# A nanobody against Hamiltosporidium ribosomal protein L35a

The target, ribosomal protein L35a: MQAVTREYDALHRTCVPATFFSYKRSLRKIYPKYALLRLPCVNTREQASKYVGHAVVSMCKGIENKGRISKVHGNSGVVVCRFKKNLAPRDIGSEVFVRLYKVEENEVFND

The starting nanobody, numbered sequentially like the target: QVQLQESGGGLVQPGGSLRLSCAASGTIHEYSVLGWYRQAPGKERELVASIFDDGEAYYAESVEGRFTISRDNVKNTLYLQMNSLKPEDTAMYYCRDNFYPSWGQGTQVTVSS

The two are predicted to dock like this:
Amino acid sequence: MQAVTREYDALHRTCVPATFFSYKRSLRKIYPKYALLRLPCVNTREQASKYVGHAVVSMCKGIENKGRISKVHGNSGVVVCRFKKNLAPRDIGSEVFVRLYKVEENEVFND
Amino acid sequence: QVQLQESGGGLVQPGGSLRLSCAASGTIHEYSVLGWYRQAPGKERELVASIFDDGEAYYAESVEGRFTISRDNVKNTLYLQMNSLKPEDTAMYYCRDNFYPSWGQGTQVTVSS
Repeated sequence: MQAVTREYDALHRTCVPATFFSYKRSLRKIYPKYALLRLPCVNTREQASKYVGHAVVSMCKGIENKGRISKVHGNSGVVVCRFKKNLAPRDIGSEVFVRLYKVEENEVFND
Repeated sequence: QVQLQESGGGLVQPGGSLRLSCAASGTIHEYSVLGWYRQAPGKERELVASIFDDGEAYYAESVEGRFTISRDNVKNTLYLQMNSLKPEDTAMYYCRDNFYPSWGQGTQVTVSS
């Protein structure tokens, strides 16, 4: 319990907190592989593009889940993020943490 | 920049029904996913149901088949129809726009005989 609280405090100090607010979608209901994130004060495509490639971490239920921002979605500052494990629908509205550094896809998805 | 106001809560017997309303004052963003959340005393807030911009809905397992989320885009109003209510559904219920997240005062639902 205390270790989880300190871990969240460290994440807030070293990362940009973003909101996981939706999945990418099409004719089928949802694509759980592709999470949509909103970052604070990022409201345009140009602003969002600066975050493409950044590492992301989710700490849902205290379990670390690594991800990476893959592209910009639309013109309102939204980004698409793919996580090693798909985020659960119950976690819609929760925070994820965008690292200030970029990673390659193989650093997250391949071992 | 949207404000959401919950209403429709109350006291109801087990097996009863309630319909919660959430009125939006302002423009809901095209990317918004609206949701109902609840918080029972001593517990963390949990997602009850979400509705996407195309009307597709998602439900927590505990309410699947009993609750129905819906959205009236003309009136900017979100609804939660709650049927077959159980004492475990007793909580403060909140609506939320997950694109511009904030928490309102909520509306109390109490299921008791």

Every structure and binding outcome here came from computer prediction, not measurement.

## Asp54Leu/Tyr58Pro

Probably, Asp54Leu/Tyr58Pro left the binder holding the target far less tightly. In CDR2, Asp54 had formed a salt bridge with target Arg25, and Tyr58 had rested on Pro89 in a target helix. With both the charge and the ring gone, no reliable complex emerged, and the starting design remained the incumbent.

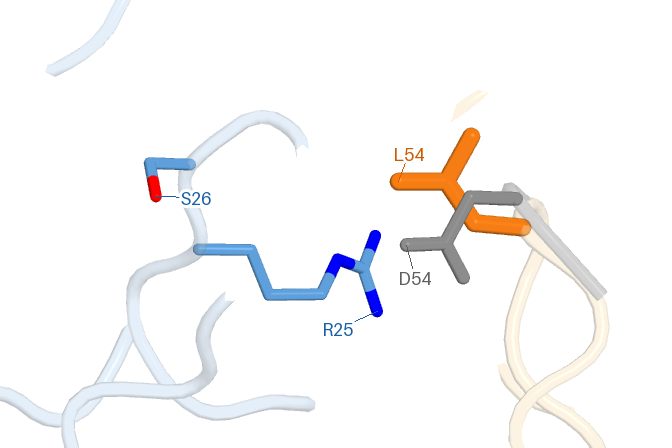
Asp54Leu near target Arg25 and Ser26, with the old side chain gray, the new one orange and the target blue. Here and below, any dashes link polar atoms that lie close in one sampled model; the text follows the consensus of the predictions, so the two can differ.

## Tyr31Trp/Asp53Glu

Due to Tyr31Trp/Asp53Glu, the predicted interaction was reinforced, and both substitutions were carried forward. In CDR1, Tyr31 had touched target Phe21, His73, Ser76 and Val78; tryptophan kept His73 and Val78. In CDR2, Glu53 lost the salt bridge to target Arg25, while binder Tyr100 slipped off target Arg38. These contacts did not explain the gain.

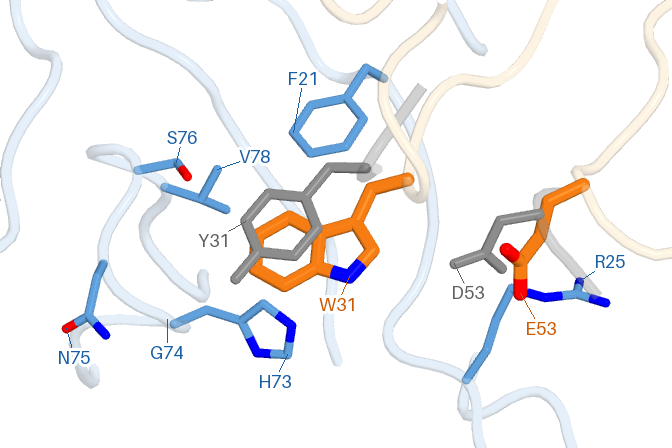
Tyr31Trp/Asp53Glu with target Phe21, Arg25, His73 and Val78.

## Val33Ser/Asp54Asn

I'd call Val33Ser/Asp54Asn a loser for predicted binding. Position 33 in CDR1 traded packing against target Ser22 for a hydrogen bond to the Phe21 backbone. Asn54 bonded to the backbone of target Ser26 and Lys29, but gave up CDR2's remaining salt bridge to Arg25. Perhaps the new bonds could not repay those losses. The incumbent stayed.

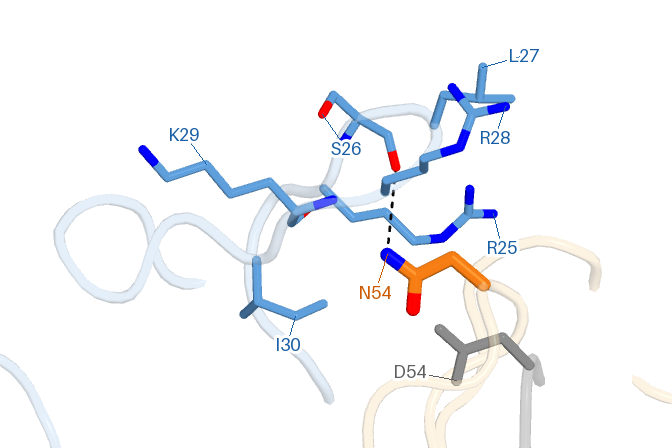
Asp54Asn beside the target loop from Arg25 to Ile30.

## His29Trp/Tyr100Met

His29Trp/Tyr100Met strongly disfavored binding in the prediction and was dropped. His29 in CDR1 had only grazed target Ser76, as Tyr100 in CDR3 had Arg38. Such faint contacts hardly explained why the variant found no dependable binding position.

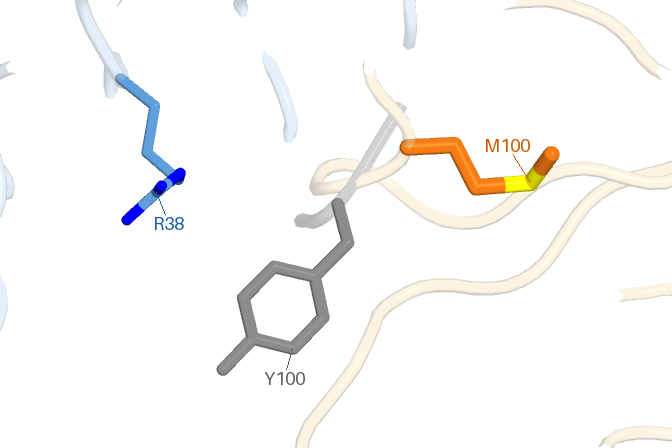
Tyr100Met overlaid on the earlier pose, near target Arg38.

## Glu56Trp/Pro101Tyr

Glu56Trp/Pro101Tyr probably left the binder gripping far less tightly, and the incumbent stood. Glu56 in CDR2 had brushed target Arg25 and Ile30, and Pro101 in CDR3 had brushed Thr19. No credible complex formed. The large rings may have been hard to accommodate, or CDR3 may have needed proline's rigidity.

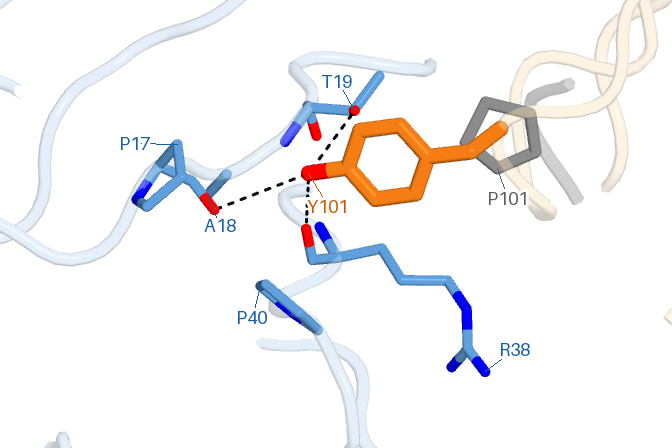
Pro101Tyr near target Thr19, Arg38 and Pro40.

## Glu53Asp/Asp54Asn

With Glu53Asp/Asp54Asn, the modelled interaction was strengthened, giving us a new incumbent. Glu53 had lacked a steady partner, whereas the restored aspartate lay against target Arg25 and formed a salt bridge. Asn54 exchanged its own bridge for a hydrogen bond to the target's Ser26 backbone. Elsewhere, binder Phe52, Glu56 and Tyr100 picked up target Tyr23, Ile30 and Arg38, respectively.

We had already seen Asn54 in a losing variant. The difference may be that Asp53 now looked after the arginine, although this variant also kept Val33.

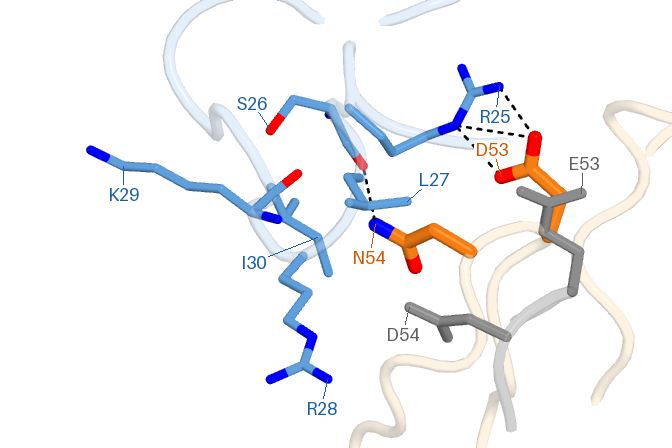
Glu53Asp/Asp54Asn along the target loop from Arg25 to Ile30.

## Asp53Pro/Tyr100Ile

I'd call Asp53Pro/Tyr100Ile a heavy loser for expected binding, and we left it behind. Proline could not replace Asp53's salt bridge to target Arg25, and isoleucine lacked the flat ring that Tyr100 had offered target Arg38. Either could explain the absence of a convincing complex.

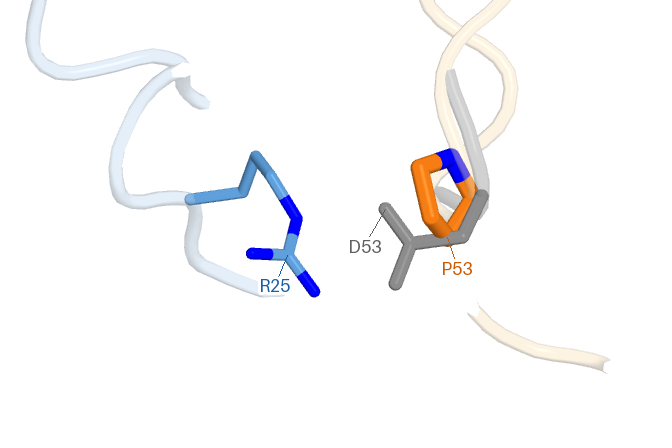
Asp53Pro overlaid on the earlier pose, beside target Arg25.

## Tyr58Trp/Arg96Leu

Tyr58Trp/Arg96Leu weighed heavily against predicted binding, so the incumbent held. Tyr58 had covered target Pro89 and Arg90, and Arg96 in CDR3 had hydrogen-bonded to the target's Gly93 backbone. Leucine's side chain cannot donate such a bond, which may be partly why the placement became uncertain.

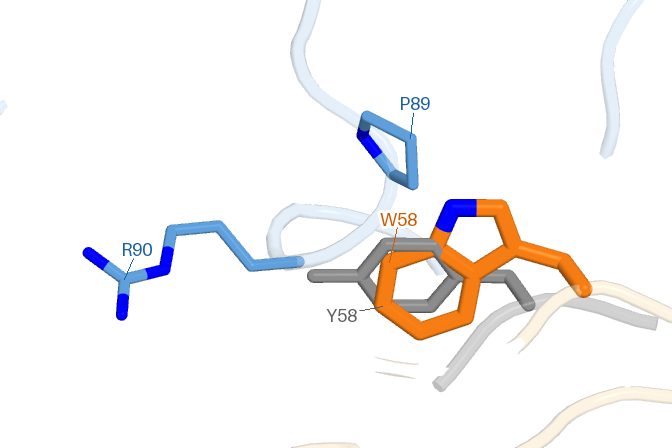
Tyr58Trp near target Pro89 and Arg90.

## Glu56Val/Tyr58Arg

In all likelihood, Glu56Val/Tyr58Arg left the binder much more loosely attached; it gave no trustworthy complex and was discarded. Glu56 had leaned on target Arg28 and Ile30, and Tyr58 on Pro89 and Arg90. Removing an acid and adding a base may have suited these positively charged surroundings poorly.

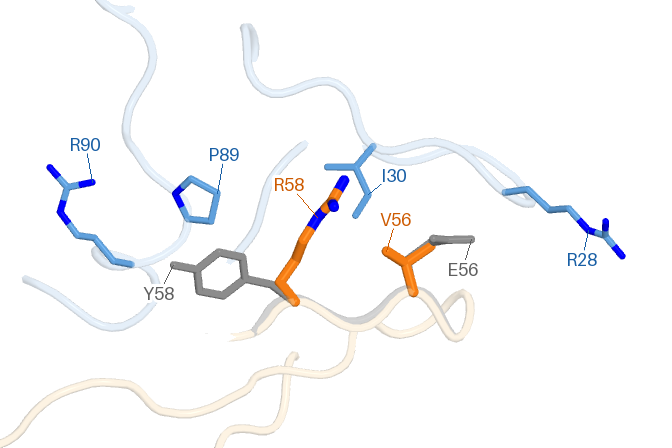
Glu56Val/Tyr58Arg overlaid on the earlier pose, with target Arg28, Ile30, Pro89 and Arg90.

## Arg96Leu/Tyr100Phe

Due to Arg96Leu/Tyr100Phe, the computed interaction was badly undermined, and the incumbent remained. Phenylalanine preserved the ring that had met target Arg38, yet no reliable arrangement appeared. My suspicion fell again on losing Arg96's bond to target Gly93, though Tyr100's hydroxyl might also have mattered.

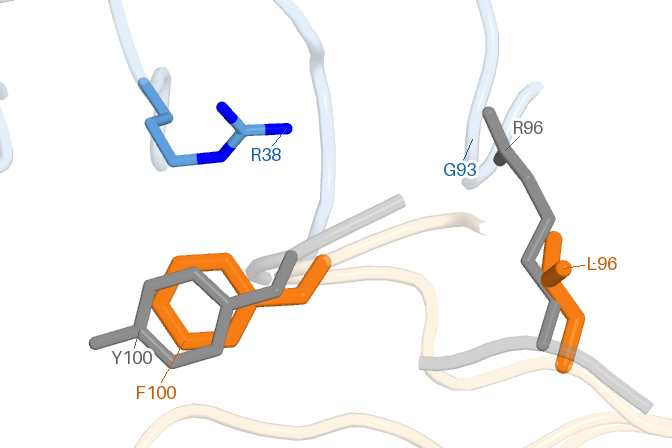
Arg96Leu/Tyr100Phe with target Arg38 and Gly93.

## Asp53Tyr/Arg96Asn

I'd call Asp53Tyr/Arg96Asn a major loser for predicted binding, so neither substitution was kept. Tyrosine removed the charge paired with target Arg25. Asparagine can donate hydrogen bonds, but may have been too short to reach target Gly93 as arginine had. The binder had no well-defined placement.

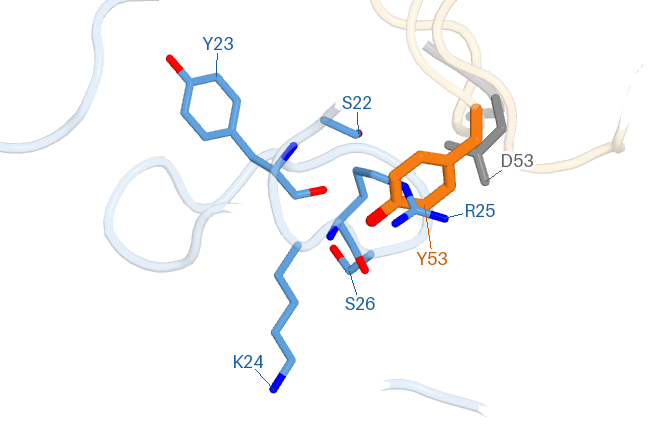
Asp53Tyr overlaid on the earlier pose, near target Tyr23, Lys24 and Arg25.

## Glu56Ile/Phe99Tyr

Glu56Ile/Phe99Tyr strongly favored predicted binding, and this variant became the incumbent. Ile56 retained contact with target Arg28 and Ile30 and added Lys29. In CDR3, Tyr99 kept the packing against target Phe21 and Arg38 and the backbone hydrogen bond to Arg38, but let go of Val78.

The neighbors shifted too. Binder Trp31 moved off target Gly74 and onto Phe21, and Val33 reached target Ile92. Arg96 switched from the target's Gly93 backbone to that of Ile92, while framework Tyr37 lost its bond there.

Isoleucine plausibly suited the hydrocarbon parts of the target's loop, though neither substitution could be credited alone. Its success also suggested that the earlier Val56 variant had suffered more from Arg58 than from losing the acid.

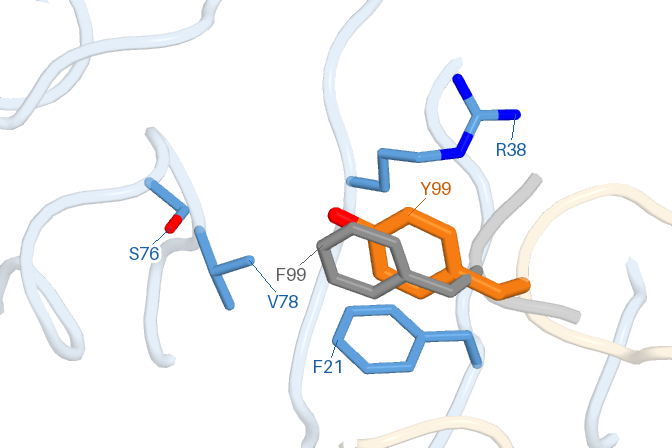
Phe99Tyr with target Phe21, Arg38, Ser76 and Val78.

## Trp31Asp/Ile56Gln

Probably, Trp31Asp/Ile56Gln left the binder attached less tightly, and we kept the incumbent. Asp31 gained a salt bridge to target Arg25 and still touched Phe21, but abandoned His73 and Val78. Gln56 bonded to the target's Arg28 backbone and kept Ile30, but no longer lay against Lys29, to which binder Asn54 also lost its bond. New polar contacts apparently did not make up for lost nonpolar packing.

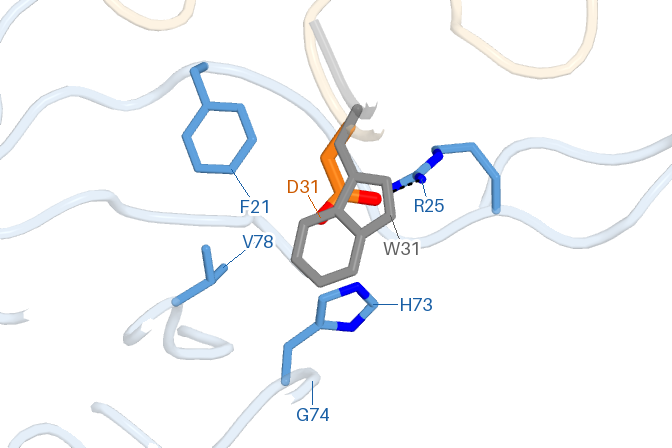
Trp31Asp with target Phe21, Arg25, His73 and Val78.

## Trp31Phe/Tyr100Phe

Through Trp31Phe/Tyr100Phe, the predicted interaction was severely weakened, and the pair was set aside. Trp31 had spanned target Phe21, His73 and Val78, while Tyr100 had met Arg38. Both stayed aromatic, yet no credible complex formed. Each lost a hydrogen-bonding group, but the contacts offered no clear explanation.

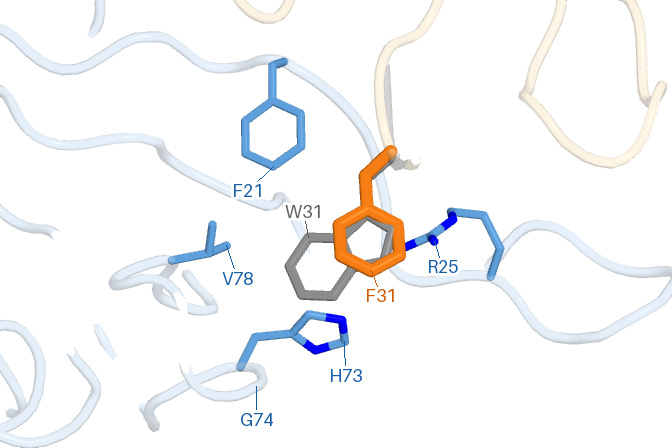
Trp31Phe overlaid on the earlier pose, near target Phe21, His73 and Val78.

## Phe52Trp/Asn98Gln

I'd call Phe52Trp/Asn98Gln a big loser for modelled binding, leaving the incumbent in place. Phe52 in CDR2 had nestled among target Tyr23, Ile30 and Ile92, and Asn98 in CDR3 against Ile92 and Gly93. Both replacements were larger, so crowding might explain why no dependable fit emerged.

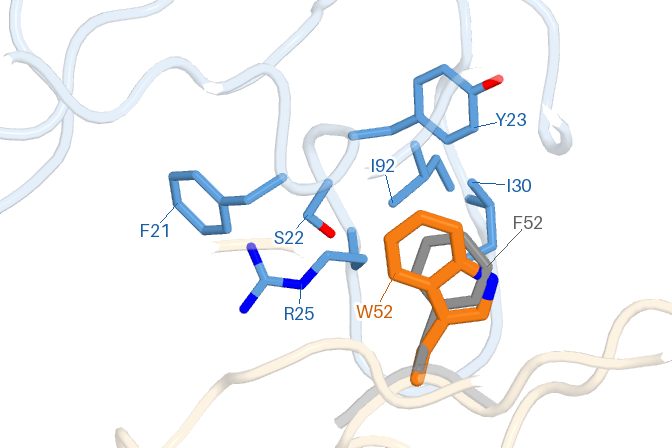
Phe52Trp overlaid on the earlier pose, among target Tyr23, Ile30 and Ile92.

## Tyr58Ala/Pro101Asp

Tyr58Ala/Pro101Asp sharply disfavored computed binding and was not retained. Alanine removed the ring resting on target Pro89, and aspartate put a charge where Pro101 had met target Thr19 and Gly93. Either loss of packing could have left the complex unresolved.

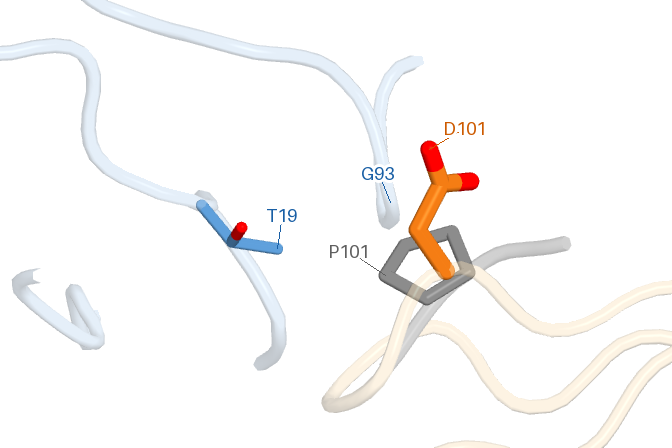
Pro101Asp overlaid on the earlier pose, near target Thr19 and Gly93.

## Phe52Gly/Tyr99Phe

Most likely, Phe52Gly/Tyr99Phe left the binder holding on far more weakly, with no reliable placement, and the incumbent survived. Phenylalanine at 99 had engaged target Phe21 and Arg38 in earlier designs. The likelier cause was therefore Gly52, which removed the side chain lying among target Tyr23, Ile30 and Ile92.

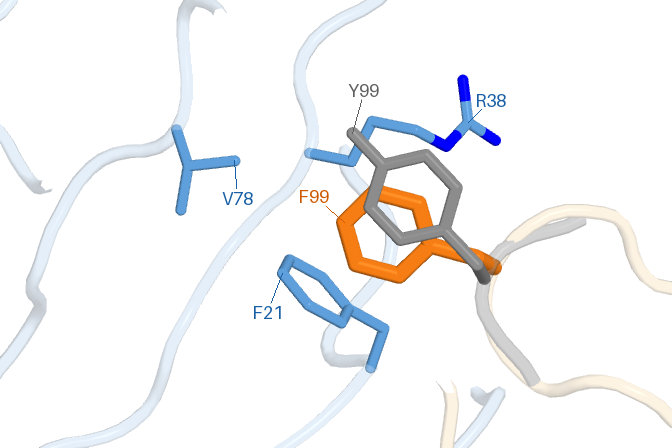
Tyr99Phe overlaid on the earlier pose, near target Phe21, Arg38 and Val78.

## What this target wants

The best design carried Tyr31Trp/Asp54Asn/Glu56Ile/Phe99Tyr. It had a confidently modelled interface and was predicted to bind far better than the start.

Its sequence: QVQLQESGGGLVQPGGSLRLSCAASGTIHEWSVLGWYRQAPGKERELVASIFDNGIAYYAESVEGRFTISRDNVKNTLYLQMNSLKPEDTAMYYCRDNYYPSWGQGTQVTVSS

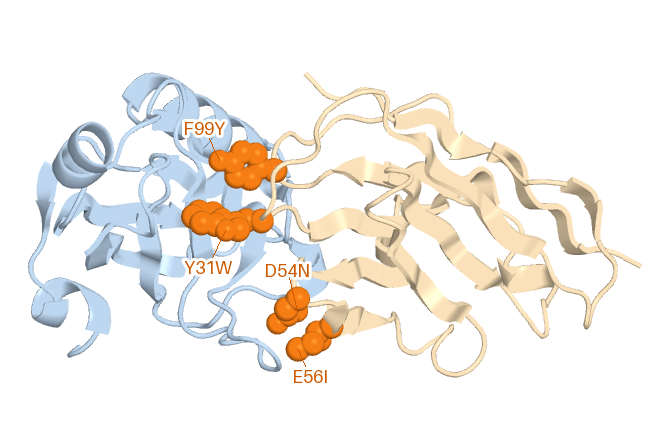
The final complex, with the target pale blue, the binder pale orange and side chains differing from the start as orange spheres.

Because substitutions came in pairs, the lessons for single positions are inferences. Around the target's Arg25 loop, the predictions favored Asp53 for the salt bridge, Asn54 for backbone hydrogen bonds, and nonpolar Phe52 and Ile56 against Ile30. Around target Phe21, they favored the large rings of binder Trp31 and Tyr99, with Val33 nearby and Tyr100 on target Arg38. Along target Pro89 to Gly93, they favored binder Tyr58 and framework Leu47 on the helix, the long hydrogen-bond donor Arg96, and compact Asn98 and Pro101.

The predictions argued against leaving target Arg25 without an acidic partner, trading nonpolar packing for polar contacts, and resizing Phe52. Every variant that replaced binder Tyr58, Arg96, Tyr100 or Pro101 was predicted to bind far worse, so I would leave those alone.